The target is an ArsR family transcriptional regulator from a Candidatus Woesearchaeota archaeon: MKIKNIIVEIKPLKDVLKEAAGVMEEIKKGRPVKPKEGLSFGSVESFREFFTPRRIELLKVIKHKQPGSIYKLAKLTNRDFKSVAVDINILEKYGLIDTKKVSVNGGYKIKPVFDCDKLRVDIAM

The starting nanobody, numbered sequentially along its chain, is: QVQLVESGGGLVQAEGSLRLSCLVSGDVDSSNAMGWYRQAPGKQREFVARIYAGGLTRYADSVRGRFTISKDNSKKTLYLQMGSLQPEDTAVYYCRLSSLGEYWGQGTQVTVSS

Folding the sequences together gives this model.
């Protein structure tokens, strides 16, 4: 799936929690829930803990080099495979990348995919 | 072993509603991204909706505002609430789980009659 823009919002924690509580209330009542189309962080610190320099480097390398596997990505970034796999799993869980199985002789490789035109950060003042 | 089993499909009149369920079994992290795809006869499988950790959701433009994806981690069940159904929504609906690669269910048929 191609994603043109990923929106990241930094806003007061109580607003993040209020939004989550509102969503839970609507689900409980069986009502439609307004789509959440971006990531929200309650602080600059939590944003920095998620968007680490290493994870941002992975996104750039995936987009620029389009490695055929997580193993190749680890070699390109000069990182341990396990460490890279952990970061890829986290990025996938939160919707920043996707992964594909690519058939090879006797099995498959996992190809990371990052097809995003822009990462936009909105900070509520 | 991860298995995905869809249910809740059926025949419904236009403007009607259905709720699809996808039961996840096996050793899988509840925070993995999950979604729904569909395939109409003679067409390619297409994205419908996806839900991620942290509650991020994404929808195909054709279903935005009419469909709602949700997940109950305690029941290991993904849902798709489908409202305002149209004949164009007729398809086999598939559940997908992303876990460094992908897992698919076998699908459930949804038929919307005019």
């Amino acid at each position: 799936m191609k994603i043109k823009n990923i929106i990241v919002e930094i806003k007061p924690l109580k607003d993040v929690l209020k939004e989550a509580a509102g969503v839970m209330e609507e689900i409980k009542k069986g009502r439609p829930v307004k789509p959440k189309e971006g990531l929200s962080f309650g602080s600059v610190e939590s944003f920095r803990e998620f968007f680490t320099p290493r994870r941002i480097e992975l996104l750039k390398v995936i987009k620029h080099k389009q490695p055929g596997s997580i193993y190749k990505l680890a070699k390109l970034t000069n990182r341990d495979f396990k460490s890279v796999a952990v970061d890829i799993n986290i990025l996938e869980k939160y919707g920043l990348i996707d992964t594909k199985k690519v058939s090879v002789n006797g099995g498959y490789k996992i190809k990371p995919v990052f097809d995003c035109d822009k990462l936009r950060v909105d900070i509520a003042m | 072993q991860v298995q995905l089993v869809e249910s809740g499909g059926g025949l419904v009149q236009a403007e009607g509603s259905l709720r699809l369920s996808c039961l996840v079994s096996g050793d899988v992290d509840s925070s993995n991204a999950m979604g729904w795809y569909r395939q109409a006869p003679g067409k390619q499988r297409e994205f419908v909706a996806r839900i991620y950790a942290g509650g991020l959701t994404r929808y195909a433009d054709s279903v935005r505002g009419r469909f709602t994806i949700s997940k109950d981690n305690s029941k290991k069940t993904l849902y798709l609430q489908m409202g305002s159904l149209q004949p164009e929504d007729t398809a086999v609906y598939y559940c997908r789980l992303s876990s460094l690669g992908e897992y698919w269910g076998q699908g459930t048929q949804v038929t919307v009659s005019s």

All structures and outcomes here are computed predictions, and none has been checked by experiment.

What does S31N+R50K+R58A+R96W do to the starting design? The binder's Ser31 hydrogen-bonds to target Lys93, Arg50 has no steady partner, Arg58 rests on target Ile3, and Arg96 forms a salt bridge with target Asp98. The combination is computed to be strongly unfavorable, and no reliable pose emerges. Losing the salt bridge may matter, but the mutations cannot be judged separately.

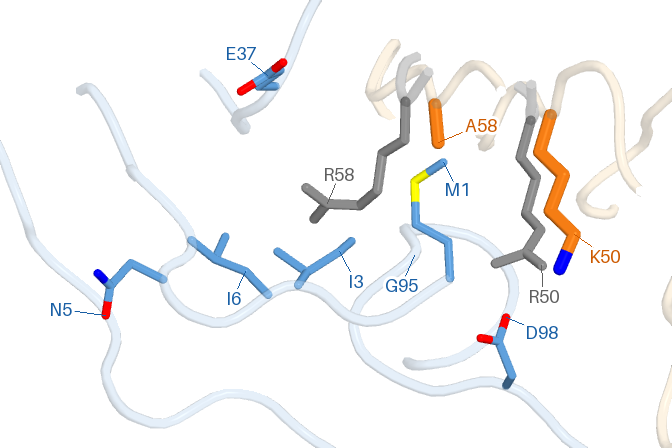
R58A and R50K near target Met1, Ile3, Gly95 and Asp98, with old side chains gray, new ones orange and target residues blue. These views use one predicted model apiece and draw its polar contacts as dashes; only those that persist from model to model count as bonds in the text.

How does S31H fare alone? It replaces the CDR1 serine that bonds to and leans on target Lys93. This mutation is computed to be favorable and gives the current lead. His31 makes no steady contact itself, but its neighbor Asn32 gains hydrogen bonds to target Asn89 and Glu92, while the binder's Asp29 and Tyr52 lose their hold on target Lys93. The benefit seems indirect, perhaps a reseating of CDR1.

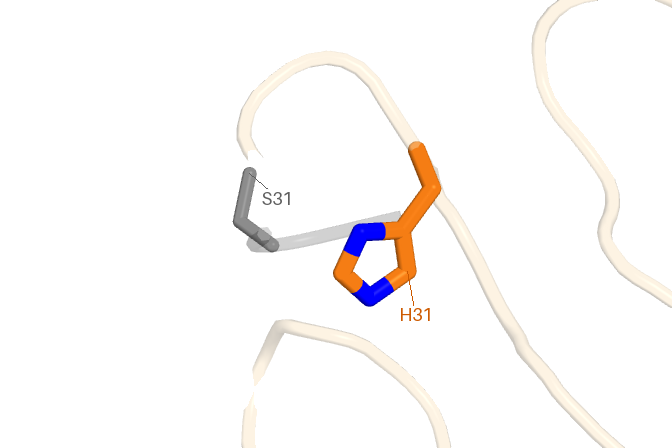
S31H, with the old binder overlaid on the new pose and no target residue near enough to draw.

What happens with N32L+G54L+E102D? In the current lead, Asn32 bonds to target Asn89 and Glu92, Gly54 makes a backbone hydrogen bond with target Lys93, and Glu102 lies against target Lys100 and Lys101. The result is computed to be very unfavorable, with no dependable pose. Leucine cannot make asparagine's side-chain hydrogen bonds, and it may crowd the close backbone approach at position 54.

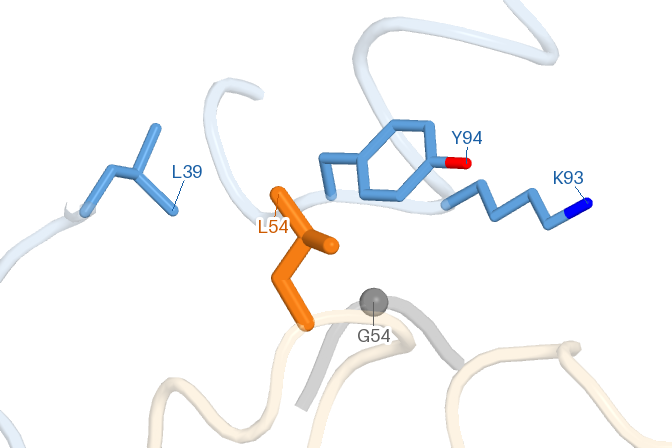
G54L beside target Leu39, Lys93 and Tyr94.

Where does G54E+R96S+S98R+L100Y lead? Besides Gly54, with its bond to target Lys93, this alters CDR3: Arg96 bonds to the backbone of target Thr99, Ser98 bonds to target Glu92 and Thr99, and Leu100 rests on target Asn89. The design is computed to be highly unfavorable and cannot be placed with confidence. Larger side chains at positions 54, 98 and 100 may not fit.

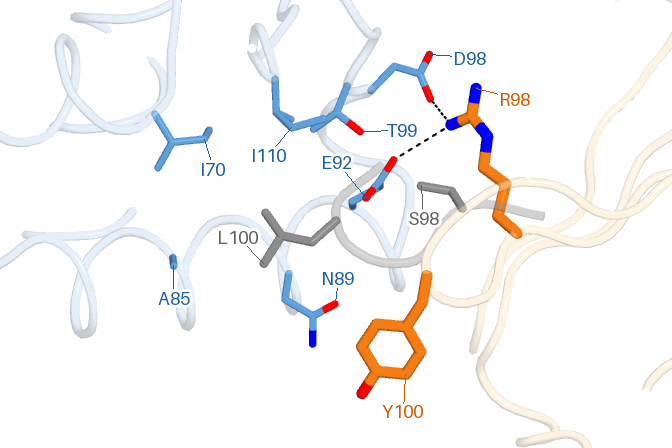
S98R and L100Y near target Asn89, Glu92, Asp98 and Thr99.

What about R50N+Y52F+E102D? The binder's Arg50 now forms a salt bridge with target Asp98, Tyr52 bonds to that same aspartate while covering target Gly95, and Glu102 contacts target Lys100 and Lys101. Together these are computed to be favorable, and all are carried into the current lead.

Asn50 only grazes target Met1, Phe52 still covers target Gly95, and Asp102 stays against target Lys100 and the Lys101 backbone. The binder's Arg96 takes over the salt bridge to target Asp98, and Arg58 settles onto target Gly95. That exchange of partners may explain the gain, though no single mutation can be credited.

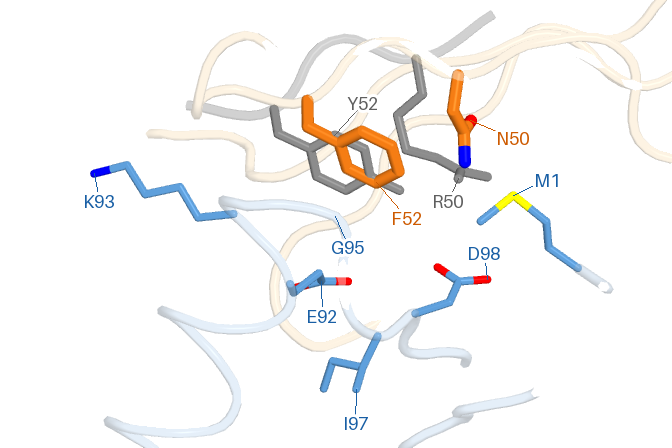
Y52F and R50N near target Met1, Gly95 and Asp98.

How does the current lead respond to G54Y+L100Q+D102R? Gly54 bonds to the backbone of target Lys93, Leu100 sits against target Ile88 and Asn89, and Asp102 lies along target Lys100 and Lys101. This set is computed to be strongly unfavorable, leaving no trustworthy pose. Plausible costs include bulk at 54, weaker nonpolar packing at 100, and a positive charge beside the target's lysines.

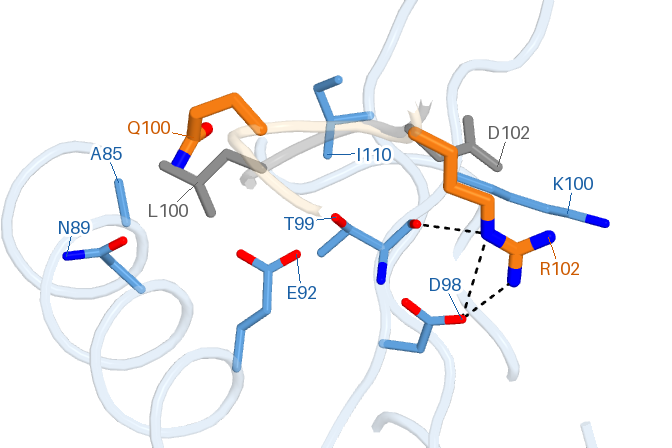
L100Q and D102R near target Asn89, Glu92, Thr99 and Lys100.

What is the effect of R96M+S98H+G101H? These CDR3 residues all hydrogen-bond to target Thr99, with Arg96 also pairing with target Asp98 and Ser98 with target Glu92. The effect is computed to be heavily unfavorable, and the pose becomes uncertain. Methionine has no charge for the salt bridge, and histidine rings may hold the loop away from the target's strand.

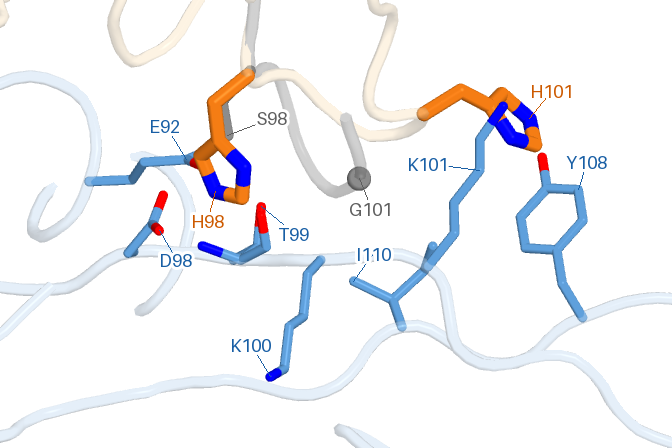
S98H and G101H, overlaid on the lead's pose, near target Glu92, Thr99 and Lys101.

What follows from Y59E+L100R+Y103V? The binder's Tyr59 brushes target Glu37, Leu100 nestles against target Ile88 and Asn89, and Tyr103 leans on target Lys101. The outcome is computed to be very unfavorable, with no credible placement. Glu59 might be repelled by target Glu37, and Arg100 would bring charge to a partly nonpolar spot.

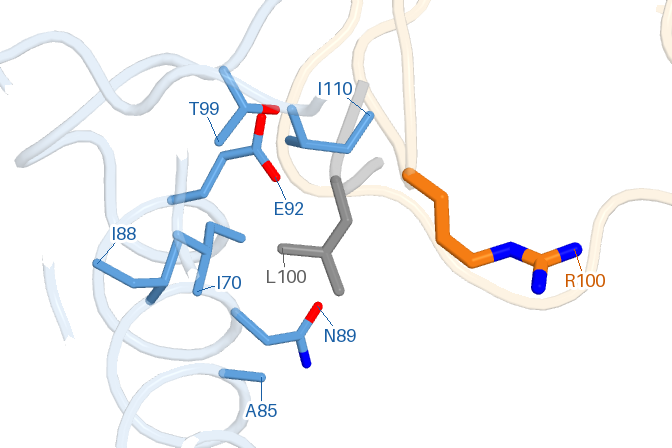
L100R, overlaid on the lead's pose, near target Ile88, Asn89 and Glu92.

How does F52I+R58N+Y59E+S98N turn out? The binder's Phe52 and Arg58 both lie on target Gly95, and Arg58 also bonds to its backbone and reaches target Ile3. Tyr59 skims target Glu37, while Ser98 bonds to target Glu92 and Thr99. The design is computed to be strongly unfavorable and has no reliable pose. With both CDR2 and CDR3 altered, it cannot show which mutation is responsible.

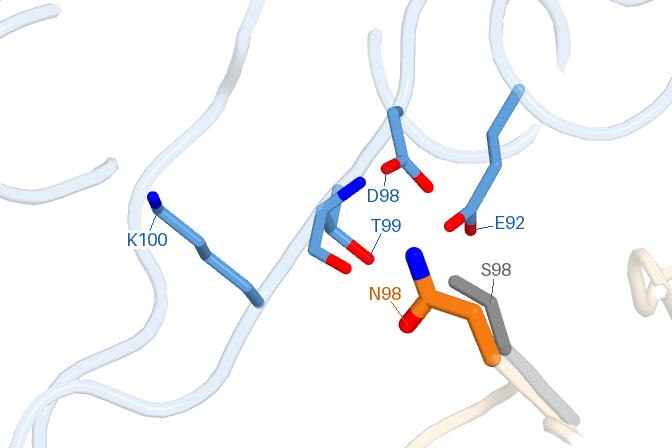
S98N, overlaid on the lead's pose, near target Glu92, Asp98 and Thr99.

What does F52I do by itself? The ring it replaces lies over target Gly95. This single mutation is computed to be highly unfavorable, again without a dependable pose, so it could account for the previous result. Glycine has no side chain, which leaves flat backbone for a ring to cover. Tyrosine and phenylalanine both do so, whereas branched isoleucine probably cannot, despite being hydrophobic.

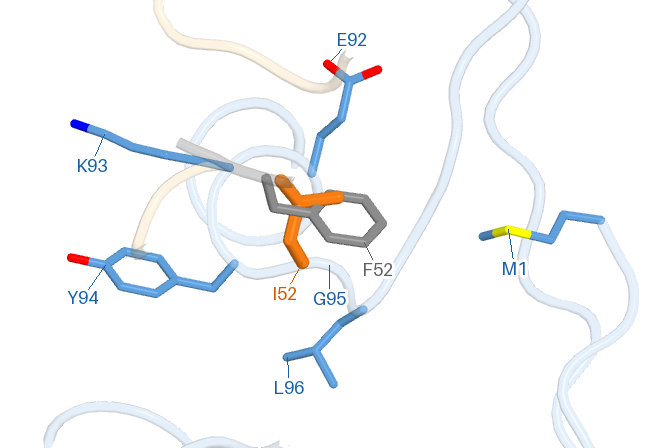
F52I, overlaid on the lead's pose, near target Lys93, Tyr94 and Gly95.

What comes of F52N+R58L+Y59F+Y103H? The binder's Phe52 and Arg58 share target Gly95, Tyr59 lightly meets target Glu37, and Tyr103 rests on target Lys101. These mutations are computed to be very unfavorable, and the binder finds no convincing position. Losing the ring at 52 is a likely contributor, and Leu58 could not supply arginine's side-chain hydrogen bonding.

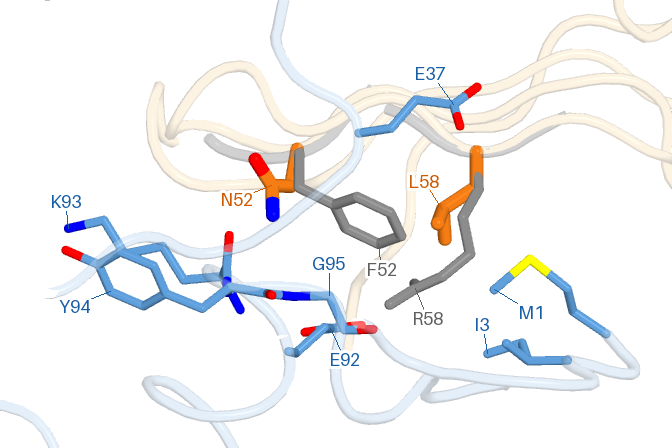
R58L and F52N, overlaid on the lead's pose, near target Met1, Ile3 and Gly95.

How does N32Y+N50R+A53G compare with the current lead? Asn32 bonds to target Asn89 and Glu92, Asn50 grazes target Met1, and Ala53 presses on target Lys93. It is computed to be strongly unfavorable, yielding no secure pose. Arg50 was tolerated earlier, so suspicion falls more on the bulk of Tyr32 or the missing methyl group at 53.

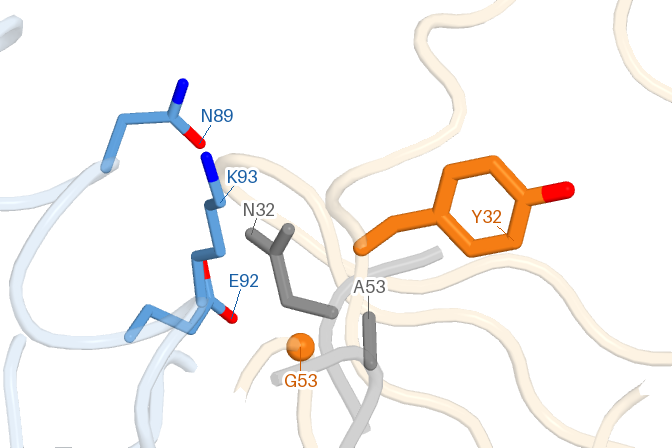
N32Y and A53G near target Asn89, Glu92 and Lys93.

What difference does S99L make? The binder's Ser99, in CDR3, makes only faint contact with target Glu92 and Thr99. The mutation is computed to be heavily unfavorable, and no pose can be trusted. Such light contacts do not explain so large an effect. Leucine may lack room here, or may change the loop's shape.

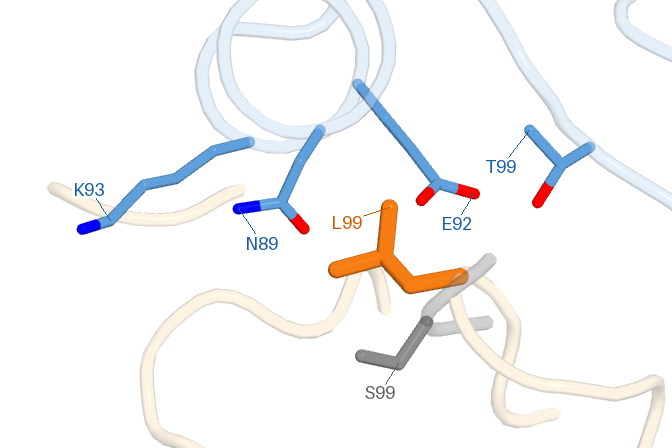
S99L, overlaid on the lead's pose, near target Asn89, Glu92 and Thr99.

Where does A33P+N50R+L56I+S99A land? The binder's Ala33 has no steady partner, Asn50 grazes target Met1, Leu56 lies across target Glu37, Gly38 and Leu39, and Ser99 skims target Glu92 and Thr99. The combination is computed to be favorable and becomes the current lead.

Pro33 fits against target Glu92 and Lys93, Arg50 regains its salt bridge with target Asp98, and Ile56 adds target Tyr94 to the leucine's contacts. Ala99 touches as lightly as serine did. The binder's Asp29 and His31 engage target Lys93 and Phe52 reaches target Tyr94, although Asn32 loses its hydrogen bonds. Closer packing around the end of the target's helix probably helps, but the credit is shared.

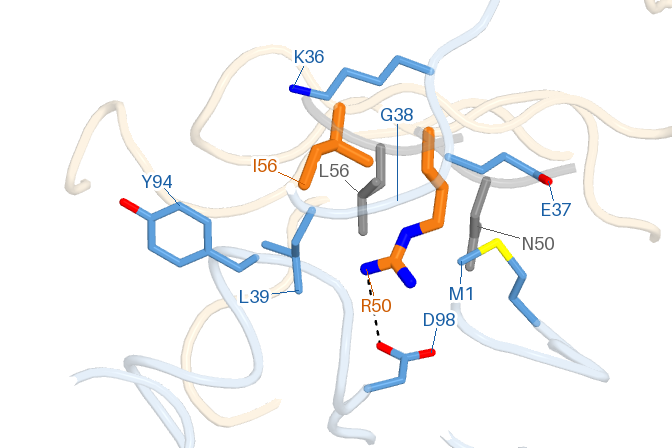
L56I and N50R near target Glu37, Gly38, Leu39, Tyr94 and Asp98.

What happens under T57N+G101K+D102L? The binder's Thr57 pairs backbone to backbone with target Lys36, Gly101 bonds to target Thr99, and Asp102 runs beside target Lys100 and Lys101. The design is computed to be very unfavorable, with no reliable placement. Adding a positive charge and removing a negative one probably suits this lysine-bearing strand poorly.

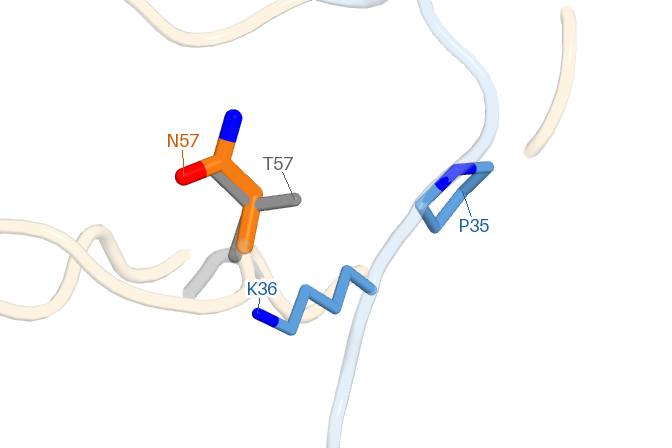
T57N, overlaid on the lead's pose, near target Pro35 and Lys36.

And T57S+R96N+S98D+D102N? Thr57 bonds to the backbone of target Lys36, Arg96 and Ser98 both engage target Asp98, and Asp102 contacts target Lys100 and Lys101. This set is computed to be unfavorable. The pose shifts, and while Ser57 keeps its backbone bond, the mutated CDR3 residues lose all steady contact. Removing the arginine and placing an aspartate near the target's acidic residues likely loosens the loop.

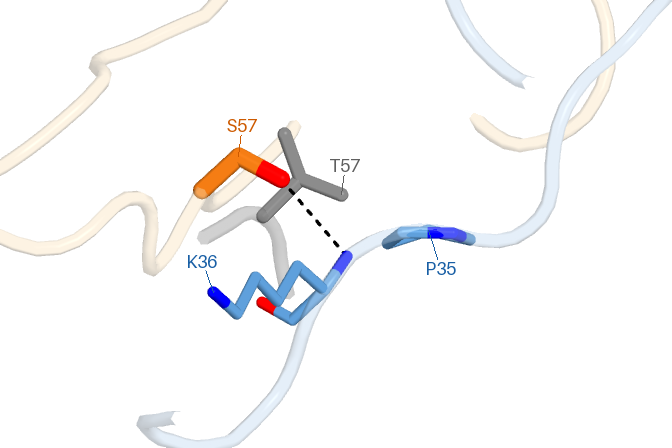
T57S beside target Pro35 and Lys36.

What does F52Y+A53G+R58Y bring? In CDR2, Phe52 covers target Tyr94 and Gly95, Ala53 fits against target Lys93 and Tyr94, and Arg58 spans target Met1, Ile3 and Gly95. The change is computed to be strongly unfavorable, without a credible pose. Tyr52 was accommodated in earlier leads, so Gly53 or Tyr58 seems the likelier cause, though neither is tested alone.

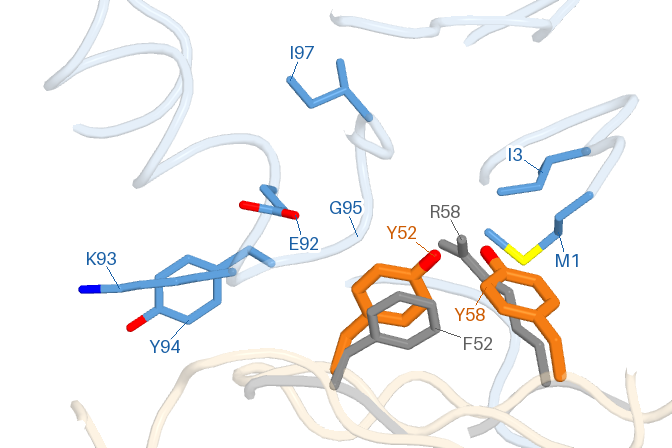
F52Y and R58Y near target Met1, Ile3, Tyr94 and Gly95.

How does D29T+R96Y+A99S+D102E fare? The binder's Asp29 and Arg96 form salt bridges with target Lys93 and Asp98, respectively. Ala99 brushes target Glu92 and Thr99, and Asp102 lies along target Lys100 and Lys101. The design is computed to be highly unfavorable. The binder shifts, none of the new residues holds a steady contact, and its Arg50 also parts from target Asp98. Since Ser99 and Glu102 both occurred in earlier leads, the lost salt bridges are the likelier explanation.

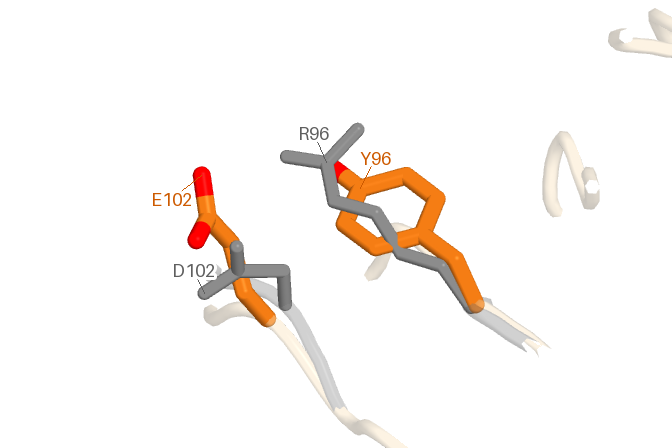
D102E and R96Y, with the old binder overlaid on the new pose and no target residue near enough to draw.

The best design overall differs from the start by S31H+A33P+Y52F+L56I+S99A+E102D, with position 50 back at arginine. It is computed to be far more favorable than the start, although its predicted interface is only moderately confident. Its sequence is: QVQLVESGGGLVQAEGSLRLSCLVSGDVDSHNPMGWYRQAPGKQREFVARIFAGGITRYADSVRGRFTISKDNSKKTLYLQMGSLQPEDTAVYYCRLSALGDYWGQGTQVTVSS

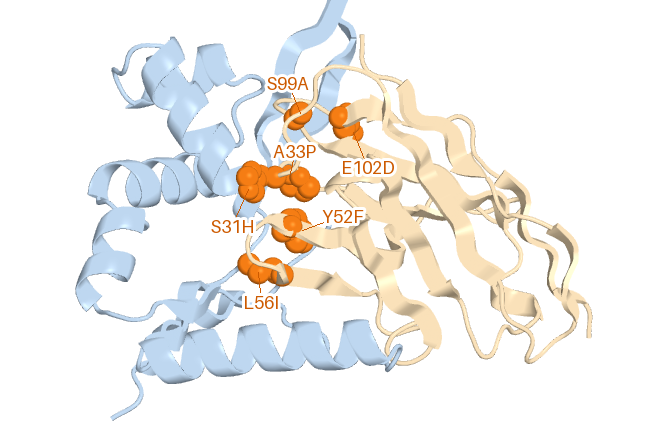
The whole final complex, with the target pale blue, the binder pale orange and side chains that differ from the start as orange spheres.

The predictions favor a binder that wraps the end of the target's helix, from Glu92 to Tyr94, and the adjoining Gly95. The clearest preference is an aromatic ring at binder position 52. Around it, His31, Pro33, Ala53 and Ile56 supply close packing, while the long Arg58 reaches across target Met1, Ile3 and Gly95, and Thr57 pairs with the backbone of target Lys36.

They also favor complementary charges: binder Arg50 and Arg96 at target Asp98, Asp29 at target Lys93, Arg64 at target Glu37, and an acidic residue at 102 beside target Lys100 and Lys101. In CDR3, small residues at 98, 99 and 101 appear to let the loop lie against the target's strand, with nonpolar Leu100 on target Ile88 and Asn89.

The changes to avoid most clearly are isoleucine at binder position 52 and leucine at 99, each computed to be strongly unfavorable alone. Every design that replaces the binder's Gly54, Arg58, Arg96, Ser98, Leu100 or Gly101 is also predicted to lose ground, but those mutations always come with others, so the case for keeping each residue is less certain.